# Side-chain replacements in a minibinder against a Bacillales phosphoribosyltransferase domain-containing protein

The target is a phosphoribosyltransferase domain-containing protein from Bacillales.

Target sequence: MSYLNEGNGIHYLCNYIPYRLQSGEVNPRFDRKSGLILDVKSDEIKGINYFLPLLDELIPDGVAIAVVPSHNPQKTDGGLYRLARNLASQNNRIDATSCLIRKYMIDKLANGGNRQIEVHMRSIGITNSQLVKNQKVIVLDDVTTTGNSLLACQKILLSAGASKVKLIALGQTEGY

Starting binder sequence: MARISEALLDRALPESFDGFDTDELVGLVGHYAPENDIDDEAAVDALIDAIRKLRPKYSDATLEEFREAVRAELAQ

Structure prediction before any mutation:
Amino acid sequence: MSYLNEGNGIHYLCNYIPYRLQSGEVNPRFDRKSGLILDVKSDEIKGINYFLPLLDELIPDGVAIAVVPSHNPQKTDGGLYRLARNLASQNNRIDATSCLIRKYMIDKLANGGNRQIEVHMRSIGITNSQLVKNQKVIVLDDVTTTGNSLLACQKILLSAGASKVKLIALGQTEGY
Amino acid sequence: MARISEALLDRALPESFDGFDTDELVGLVGHYAPENDIDDEAAVDALIDAIRKLRPKYSDATLEEFREAVRAELAQ
């Protein structure tokens, strides 16, 4: 049975544990699940096959499945999308993976950018909103830190008429 | 300077590498080194150090440009 943790209204399956500490030392707590999250991010079947049954158990039948868009508008496929589409293809769910789009490139957080929810609110748009109107929606992300991209997606989907929006990341980066 | 297999370099720098920050790329090295039977800690550390040094300088690079920069760094 999978445990679902929660912080700031965001559910996550495990901690993402970085391989190195800020000191530069190897993090002795780096684990297989952190690597499997990276496998999803790399579109590797090992990661997708690990997380798919765990999420399928937790996600109700009949809900819509959406995805947090990349910081790069041109990146509209990959392992997170494959995982989400596989989930959406079962149990009478709705594939809403096309609904949240990145309208323009934003800076990666590694360079001190884009932590504010307002950056995500402005840069994320919606298409095919008929897929989420009056629906319960699950929004998926692979690794979350502040959760601001997920929270922005929630606000956008509610404004588009979703009846409820739940937020799930595969991992929350430890130390946030 | 220790040498790293091309298999590990290719796994640690995937086609989607621009979506990974520096610490995530380092995580790929740590994740895949055992899978590629690389247990030489010095070689793994050298690869990690090269990625950490070069990633900020090569933010606009193509994947192949970044791979070549890493190879050059490891050859020194």
């Amino acid at each position: 049975m999978s445990y679902l943790n929660e912080g700031n209204g965001i559910h996550y399956l495990c901690n993402y544990i970085p391989y190195r500490l800020q000191s530069g030392e190897v993090n002795p707590r780096f684990d297989r699940k952190s690597g499997l999250i990276l496998d999803v991010k790399s579109d590797e079947i090992k990661g997708i096959n690990y997380f798919l049954p765990l999420l399928d158990e937790l996600i109700p039948d009949g809900v819509a499945i959406a995805v947090v868009p990349s910081h790069n508008p041109q990146k509209t496929d990959g392992g997170l999308y494959r995982l989400a589409r596989n989930l959406a293809s079962q149990n009478n769910r709705i594939d809403a993976t096309s609904c949240l789009i990145r309208k323009y490139m934003i800076d990666k957080l590694a360079n001190g950018g884009n932590r504010q929810i307002e950056v995500h609110m402005r840069s994320i748009g919606i298409t095919n909103s008929q897929l989420v109107k009056n629906q319960k929606v699950i929004v998926l992300d692979d690794v979350t830190t502040t959760g601001n991209s997920l929270l922005a997606c929630q606000k956008i989907l509610l404004s588009a008429g979703a009846s409820k929006v739940k937020l799930i990341a595969l991992g929350q980066t430890e130390g946030y | 300077m220790a040498r790293i297999s091309e298999a590990l370099l290719d796994r640690a720098l995937p086609e989607s590498f621009d979506g990974f920050d520096t610490d995530e790329l380092v995580g790929l090295v740590g994740h895949y080194a055992p899978e590629n039977d690389i247990d030489d800690e010095a070689a793994v550390d050298a690869l990690i150090d090269a990625i950490r040094k070069l990633r900020p300088k090569y933010s606009d690079a193509t994947l192949e440009e970044f791979r070549e920069a890493v190879r050059a760094e490891l050859a020194q």

All structures and effects on binding described here are a model's predictions, not measurements.

## 1. G30A, Y32F, A50L

If G30A, Y32F and A50L are applied to the starting binder, binding is predicted to go down. No reliable complex emerges, and the start remains the working design. Y32F removes the hydroxyl that hydrogen-bonds to target D39, while G30A adds a methyl group where helix 2 grazes target Y19 and F30. Either could matter, though neither is separated from A50L, at a helix 3 position without stable target contact.

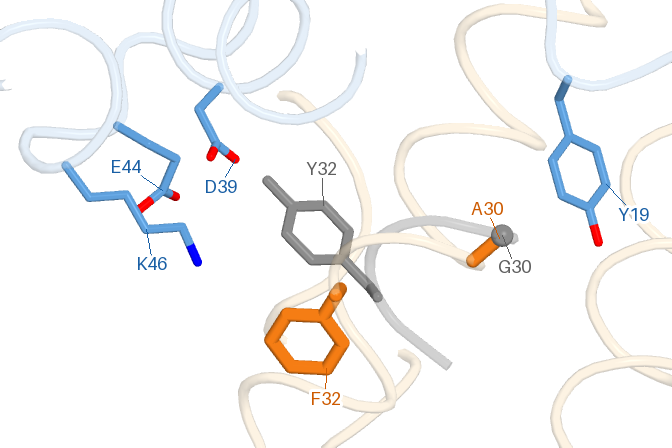
Y32F and G30A near target Y19, D39, E44 and K46, with old side chains gray, new ones orange and target residues blue. These views use one predicted model apiece and draw its polar contacts as dashes; the text counts only contacts that most of the models share.

## 2. S16G, A42E

When introduced together, S16G and A42E improve predicted binding, and both enter the working design. Binder loop position 16 trades marginal contact with target K41 and S42 for equally faint contact with K75. Position 42, in helix 3, has no lasting contact before or after. The contacts do not explain the gain.

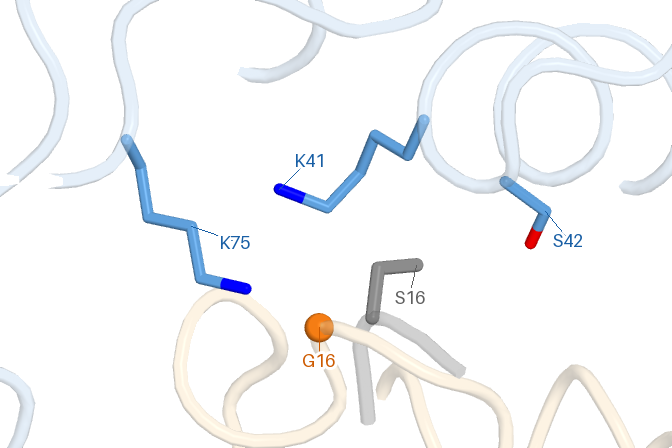
S16G with target K41, S42 and K75.

## 3. D18L, D23P, R55D

Should D18L, D23P and R55D be adopted, the target is expected to be held much more weakly. The placement becomes uncertain, and the variant is dropped. Binder loop residue D18 rests against target H71, and R55 in helix 3 against target L109; the replacements remove one charge and reverse the other. Proline may also alter the start of helix 2, where D23 brushes target Y16.

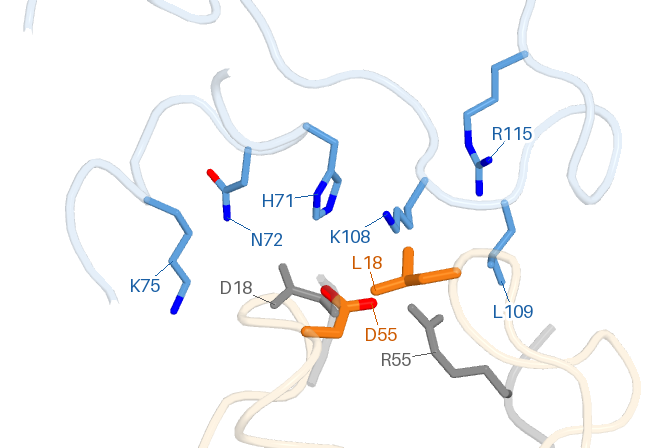
D18L and R55D overlaid on the earlier pose, near target H71, K75 and L109.

## 4. F17I, V26M, P34A

If F17I, V26M and P34A are applied, modelled binding goes up, and this variant becomes the working design. In helix 2, binder V26 packs against target Y19, whereas the longer methionine also reaches R20. Positions 17 and 34 make no stable target contact.

The interface also shifts elsewhere. Binder P14 settles against target S42, and binder D23 gains packing with target P18 and a hydrogen bond to the Y19 backbone. Binder D18, Y32 and D45 lose their contacts with target H71, D39 and R20, respectively. The gain cannot be assigned to one replacement.

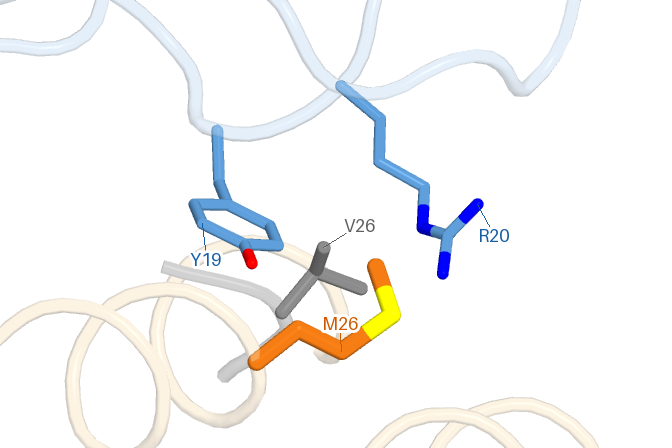
V26M with target Y19 and R20.

## 5. E24L, M26V, G30Q

When introduced into the binder, E24L, M26V and G30Q severely impair predicted binding. The variant has no dependable pose and is discarded. Binder E24, in helix 2, packs against target L38 and K41 and forms a salt bridge with the lysine, which leucine cannot do. M26V shortens the side chain lying against target Y19 and R20, and G30Q may crowd Y19.

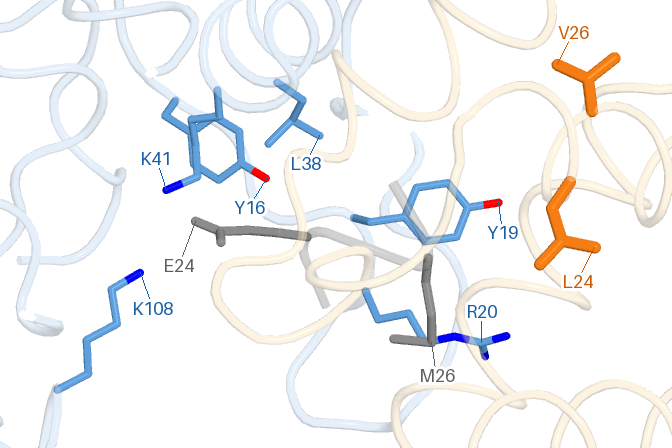
E24L and M26V overlaid on the earlier pose, near target Y19, R20, L38 and K41.

## 6. D23N

Should D23N alone be adopted, the target is predicted to be held far more weakly. No convincing complex forms, so aspartate stays. Binder D23 packs against target P18 and Y19 and hydrogen-bonds to the backbone of Y19 and R20. Asparagine is nearly the same size but is neutral and replaces an acceptor oxygen with a donor group. This suggests that the target loop favors a carboxylate facing its backbone amides.

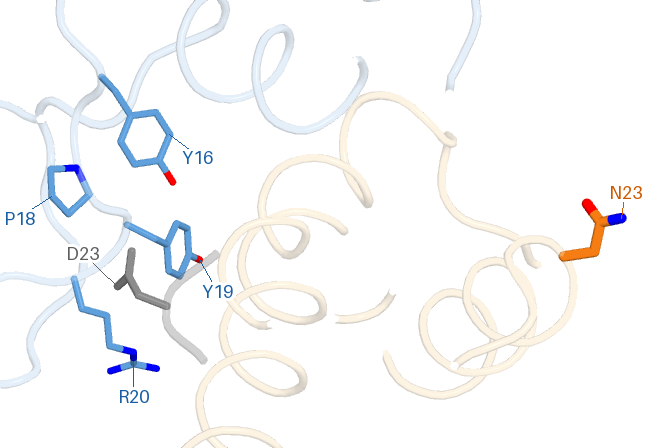
D23N overlaid on the earlier pose, near target Y16, P18, Y19 and R20.

## 7. E24A

If E24A is applied alone, computed binding falls steeply. The binder is no longer placed reliably, and glutamate is retained. Alanine lacks both the length to pack against target L38 and K41 and the charge to pair with K41. Since the leucine-bearing variant 5 also fares poorly, charge is probably important, although that variant carries other changes.

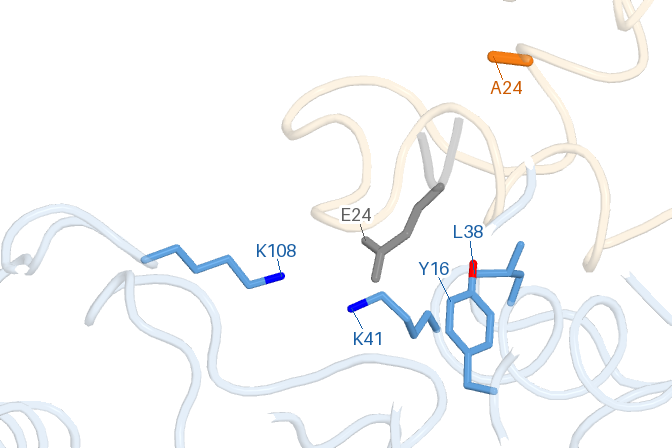
E24A overlaid on the earlier pose, near target L38, K41 and K108.

## 8. R11E, D23E, L28M

When introduced together, R11E, D23E and L28M greatly impair predicted binding and are not kept. Binder R11, in helix 1, forms salt bridges with target D39 and E44 and a hydrogen bond with S42. Glutamate makes no stable contact there, plausibly because the acidic patch repels it.

Binder E23 keeps the hydrogen bond to the target Y19 backbone and gains one to Y16, but loses the bond to the R20 backbone. Binder M28 packs against target L38, as leucine does. Elsewhere, binder E35 stops packing against target R32, and binder D49 loses its salt bridge with target R20.

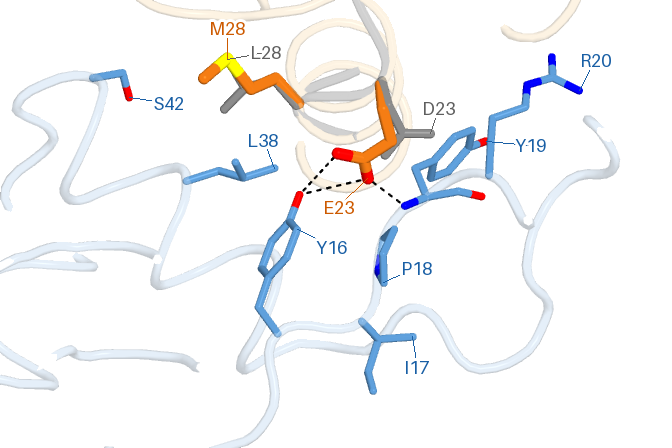
D23E and L28M with target Y16, P18, Y19, R20 and L38.

## 9. D18E, D23E, E35Q

Should D18E, D23E and E35Q be adopted, the target is expected to be held much more loosely. The pose is unresolved, and the working design stands. Binder D18 hydrogen-bonds to target N72 and pairs with K75, and lengthening either it or D23 may misplace a carboxylate. E35Q neutralizes the helix 2 residue that forms salt bridges with target R32 and K46.

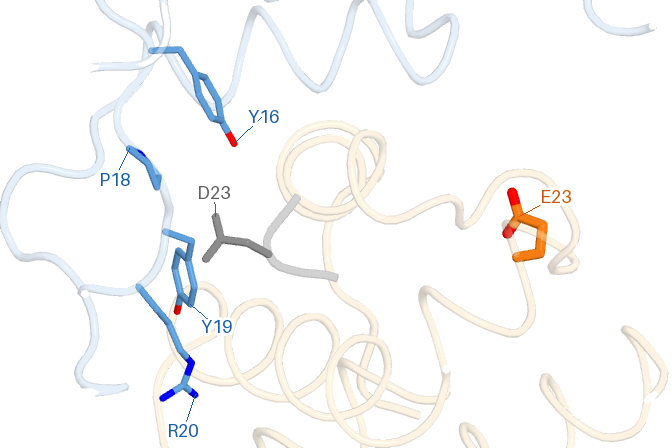
D23E overlaid on the earlier pose, near target P18, Y19 and R20.

## 10. M26F, H31Y, R52W

If M26F, H31Y and R52W are applied, predicted binding drops sharply, and the variant is set aside. Binder F26 still packs against target Y19 and R20. In helix 2, Y31 preserves the histidine's contact with target G35 and hydrogen bond to D39, and adds packing against F30 and D39. R52W, in helix 3, removes a positive charge close to target R20, but tryptophan finds no stable contact.

Binder Y32 also regains its bond to target D39, while binder E35 loses packing against target R32. These modest changes do not account for so large a decline.

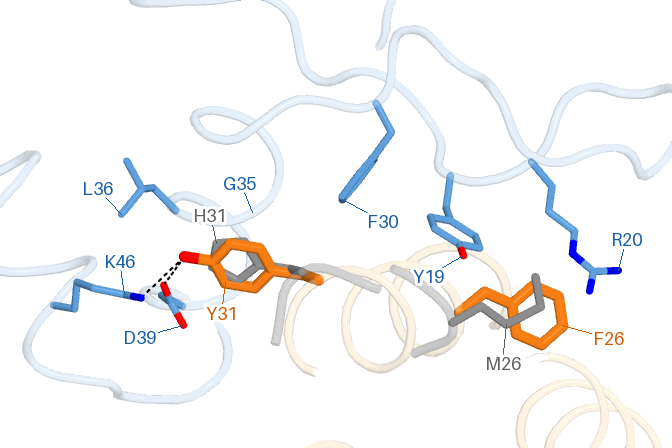
H31Y and M26F with target Y19, R20, F30, G35 and D39.

## 11. F20R, G30A, R52K

When introduced into the binder, F20R, G30A and R52K strongly impair modelled binding. No trustworthy pose results, and none is retained. Binder loop residue F20 packs against target K41 and S42, so arginine would exchange a flat, nonpolar ring for a positive charge beside a lysine. G30A again adds bulk near target Y19, while R52K leaves a like charge near target R20.

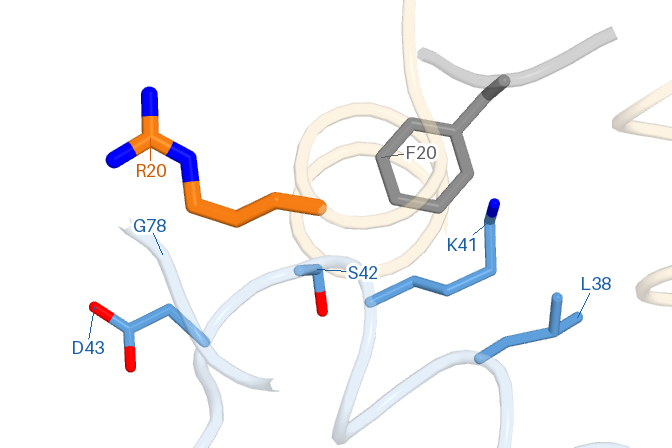
F20R overlaid on the earlier pose, near target L38, K41 and S42.

## 12. R11Y, P14G, H31R

Should R11Y, P14G and H31R be adopted, the target is predicted to be held far less tightly. The complex is poorly defined, and the variant is rejected. Tyrosine cannot reproduce the salt bridges from binder R11 to target D39 and E44. P14G removes a ring resting on target S42 and probably loosens the binder loop. Arginine at binder position 31 could in principle pair with target D39, but may fit less well than histidine against G35.

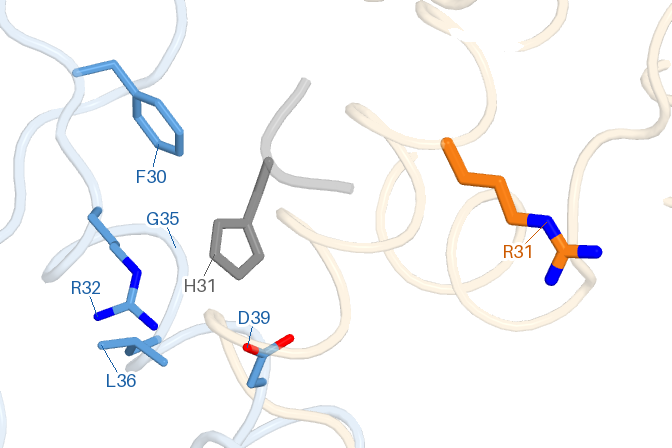
H31R overlaid on the earlier pose, near target F30, R32, G35 and D39.

## 13. G16S

If G16S is applied, predicted binding goes up, and serine returns to the working design. Neither residue makes stable target contact, but nearby binder D18 gains a backbone hydrogen bond to target K75. Serine may act indirectly by restricting the loop. The result also cautions against crediting glycine for the gain in variant 2.

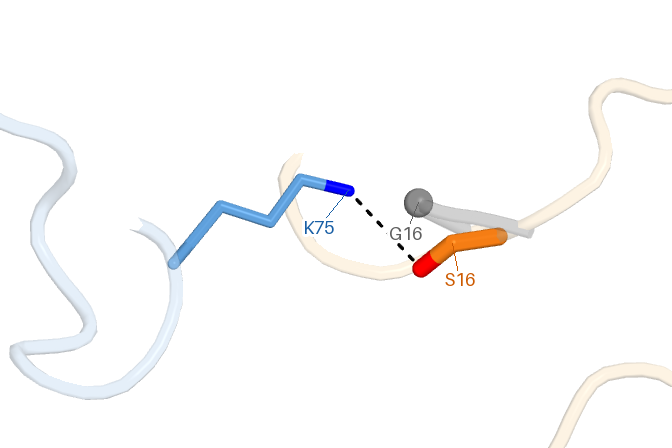
G16S with target K75.

## 14. S16N, E24A, D49P

When introduced together, S16N, E24A and D49P substantially impair computed binding. The variant lacks a credible pose and is not carried forward. E24A, already damaging alone, removes the salt bridge to target K41. D49P removes the salt bridge to target R20 and puts proline within helix 3, which it may distort. S16N alters a loop position without direct contact.

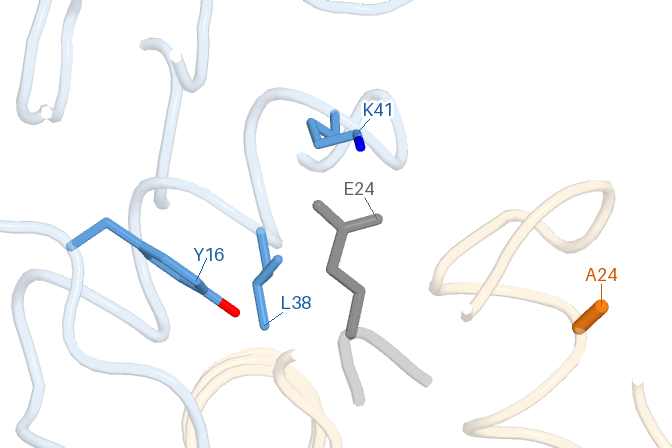
E24A overlaid on the earlier pose, near target Y16, L38 and K41.

## 15. F20Y, D23M, G27L

Should F20Y, D23M and G27L be adopted, the target is expected to be held much more weakly. The binder's position is uncertain, and the working design is unchanged. Methionine cannot match the hydrogen bonds from binder D23 to the target Y19 and R20 backbone. F20Y adds a hydroxyl to the ring lying against target K41 and S42. G27L introduces bulk where helix 2 skims target Y19, F30 and L38, possibly with too little room.

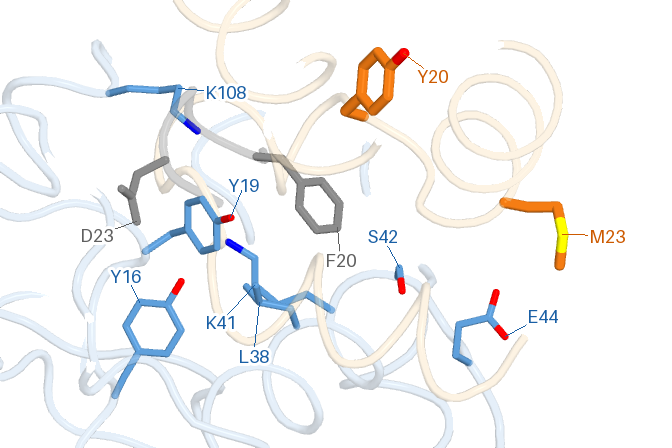
D23M and F20Y overlaid on the earlier pose, near target Y16, Y19, K41 and S42.

## 16. D18S, D23N, M26L

If D18S, D23N and M26L are applied, predicted binding falls markedly. No reliable pose is found, and the variant is dropped. D18S shortens a residue hydrogen-bonded to target N72 and K75, and M26L puts a branched side chain against target Y19 and R20. D23N causes a large loss alone and could suffice to explain this one, so little can be inferred about the others.

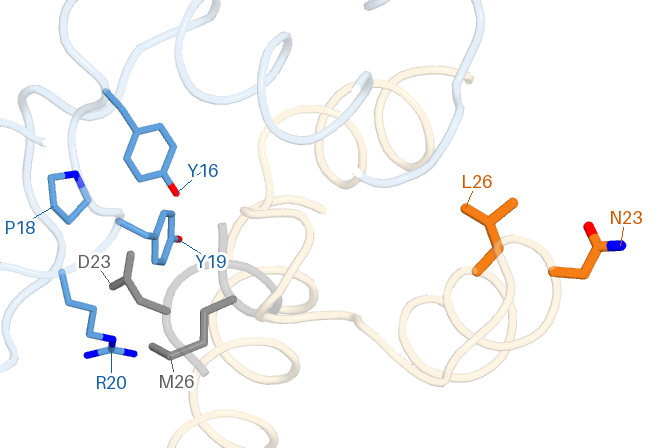
D23N and M26L overlaid on the earlier pose, near target P18, Y19 and R20.

## 17. D18S, M26Q, L28V

When introduced into the binder, D18S, M26Q and L28V improve predicted binding, and all are kept. Binder Q26 preserves the methionine's packing against target Y19 and R20, and its amide adds a hydrogen bond to R20. The smaller binder V28 still packs against target L38, and binder R52 gains a hydrogen bond to the target G24 backbone.

Binder S18 only grazes target N72 and K75, so the aspartate's bonds there appear dispensable. Glutamine is a plausible source of the gain, but it is not tested alone.

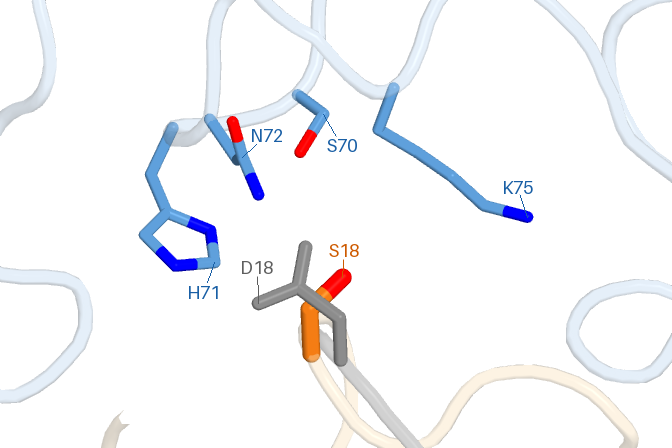
D18S with target S70, H71, N72 and K75.

## Final design

Variant 17 is the best overall, with a confidently modelled interface and much better predicted binding than the start. It carries F17I, D18S, V26Q, L28V, P34A and A42E.

Final binder sequence: MARISEALLDRALPESISGFDTDELQGVVGHYAAENDIDDEEAVDALIDAIRKLRPKYSDATLEEFREAVRAELAQ

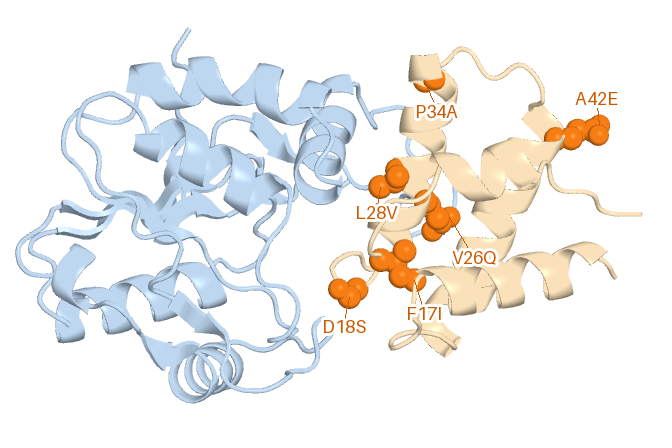
The final complex, with the target pale blue, the binder pale orange and side chains that differ from the start shown as orange spheres.

## What the predictions favor

The predictions favor an interface carried by binder helix 2, with the clearest requirements at positions 23 and 24. Position 23 calls for aspartate against the target Y19 and R20 backbone. Position 24 calls for glutamate, which packs against target L38 and pairs with K41 and K108.

The remaining preferences rest on combined replacements and modelled contacts. Binder position 26 suits a long, flexible side chain along target Y19 and R20, ideally with a polar tip. Position 28 suits a modest aliphatic residue against target L38. Binder H31 fits against target F30 and G35 while bonding to D39, and binder E35 complements target R32 and K46. In the binder loop, P14 and F20 cover target S42, and the G19 backbone bonds to target K41. From helix 3, I48 packs against target Y19, D49 pairs with target R20, and R52 reaches target G24 despite the like charge nearby.

The predictions argue against neutralizing or lengthening binder D23 and against truncating E24. More tentatively, they disfavor bulk at binder glycines 27 and 30, an acid at position 11, a positive charge at position 20, and new prolines in the contacting helices.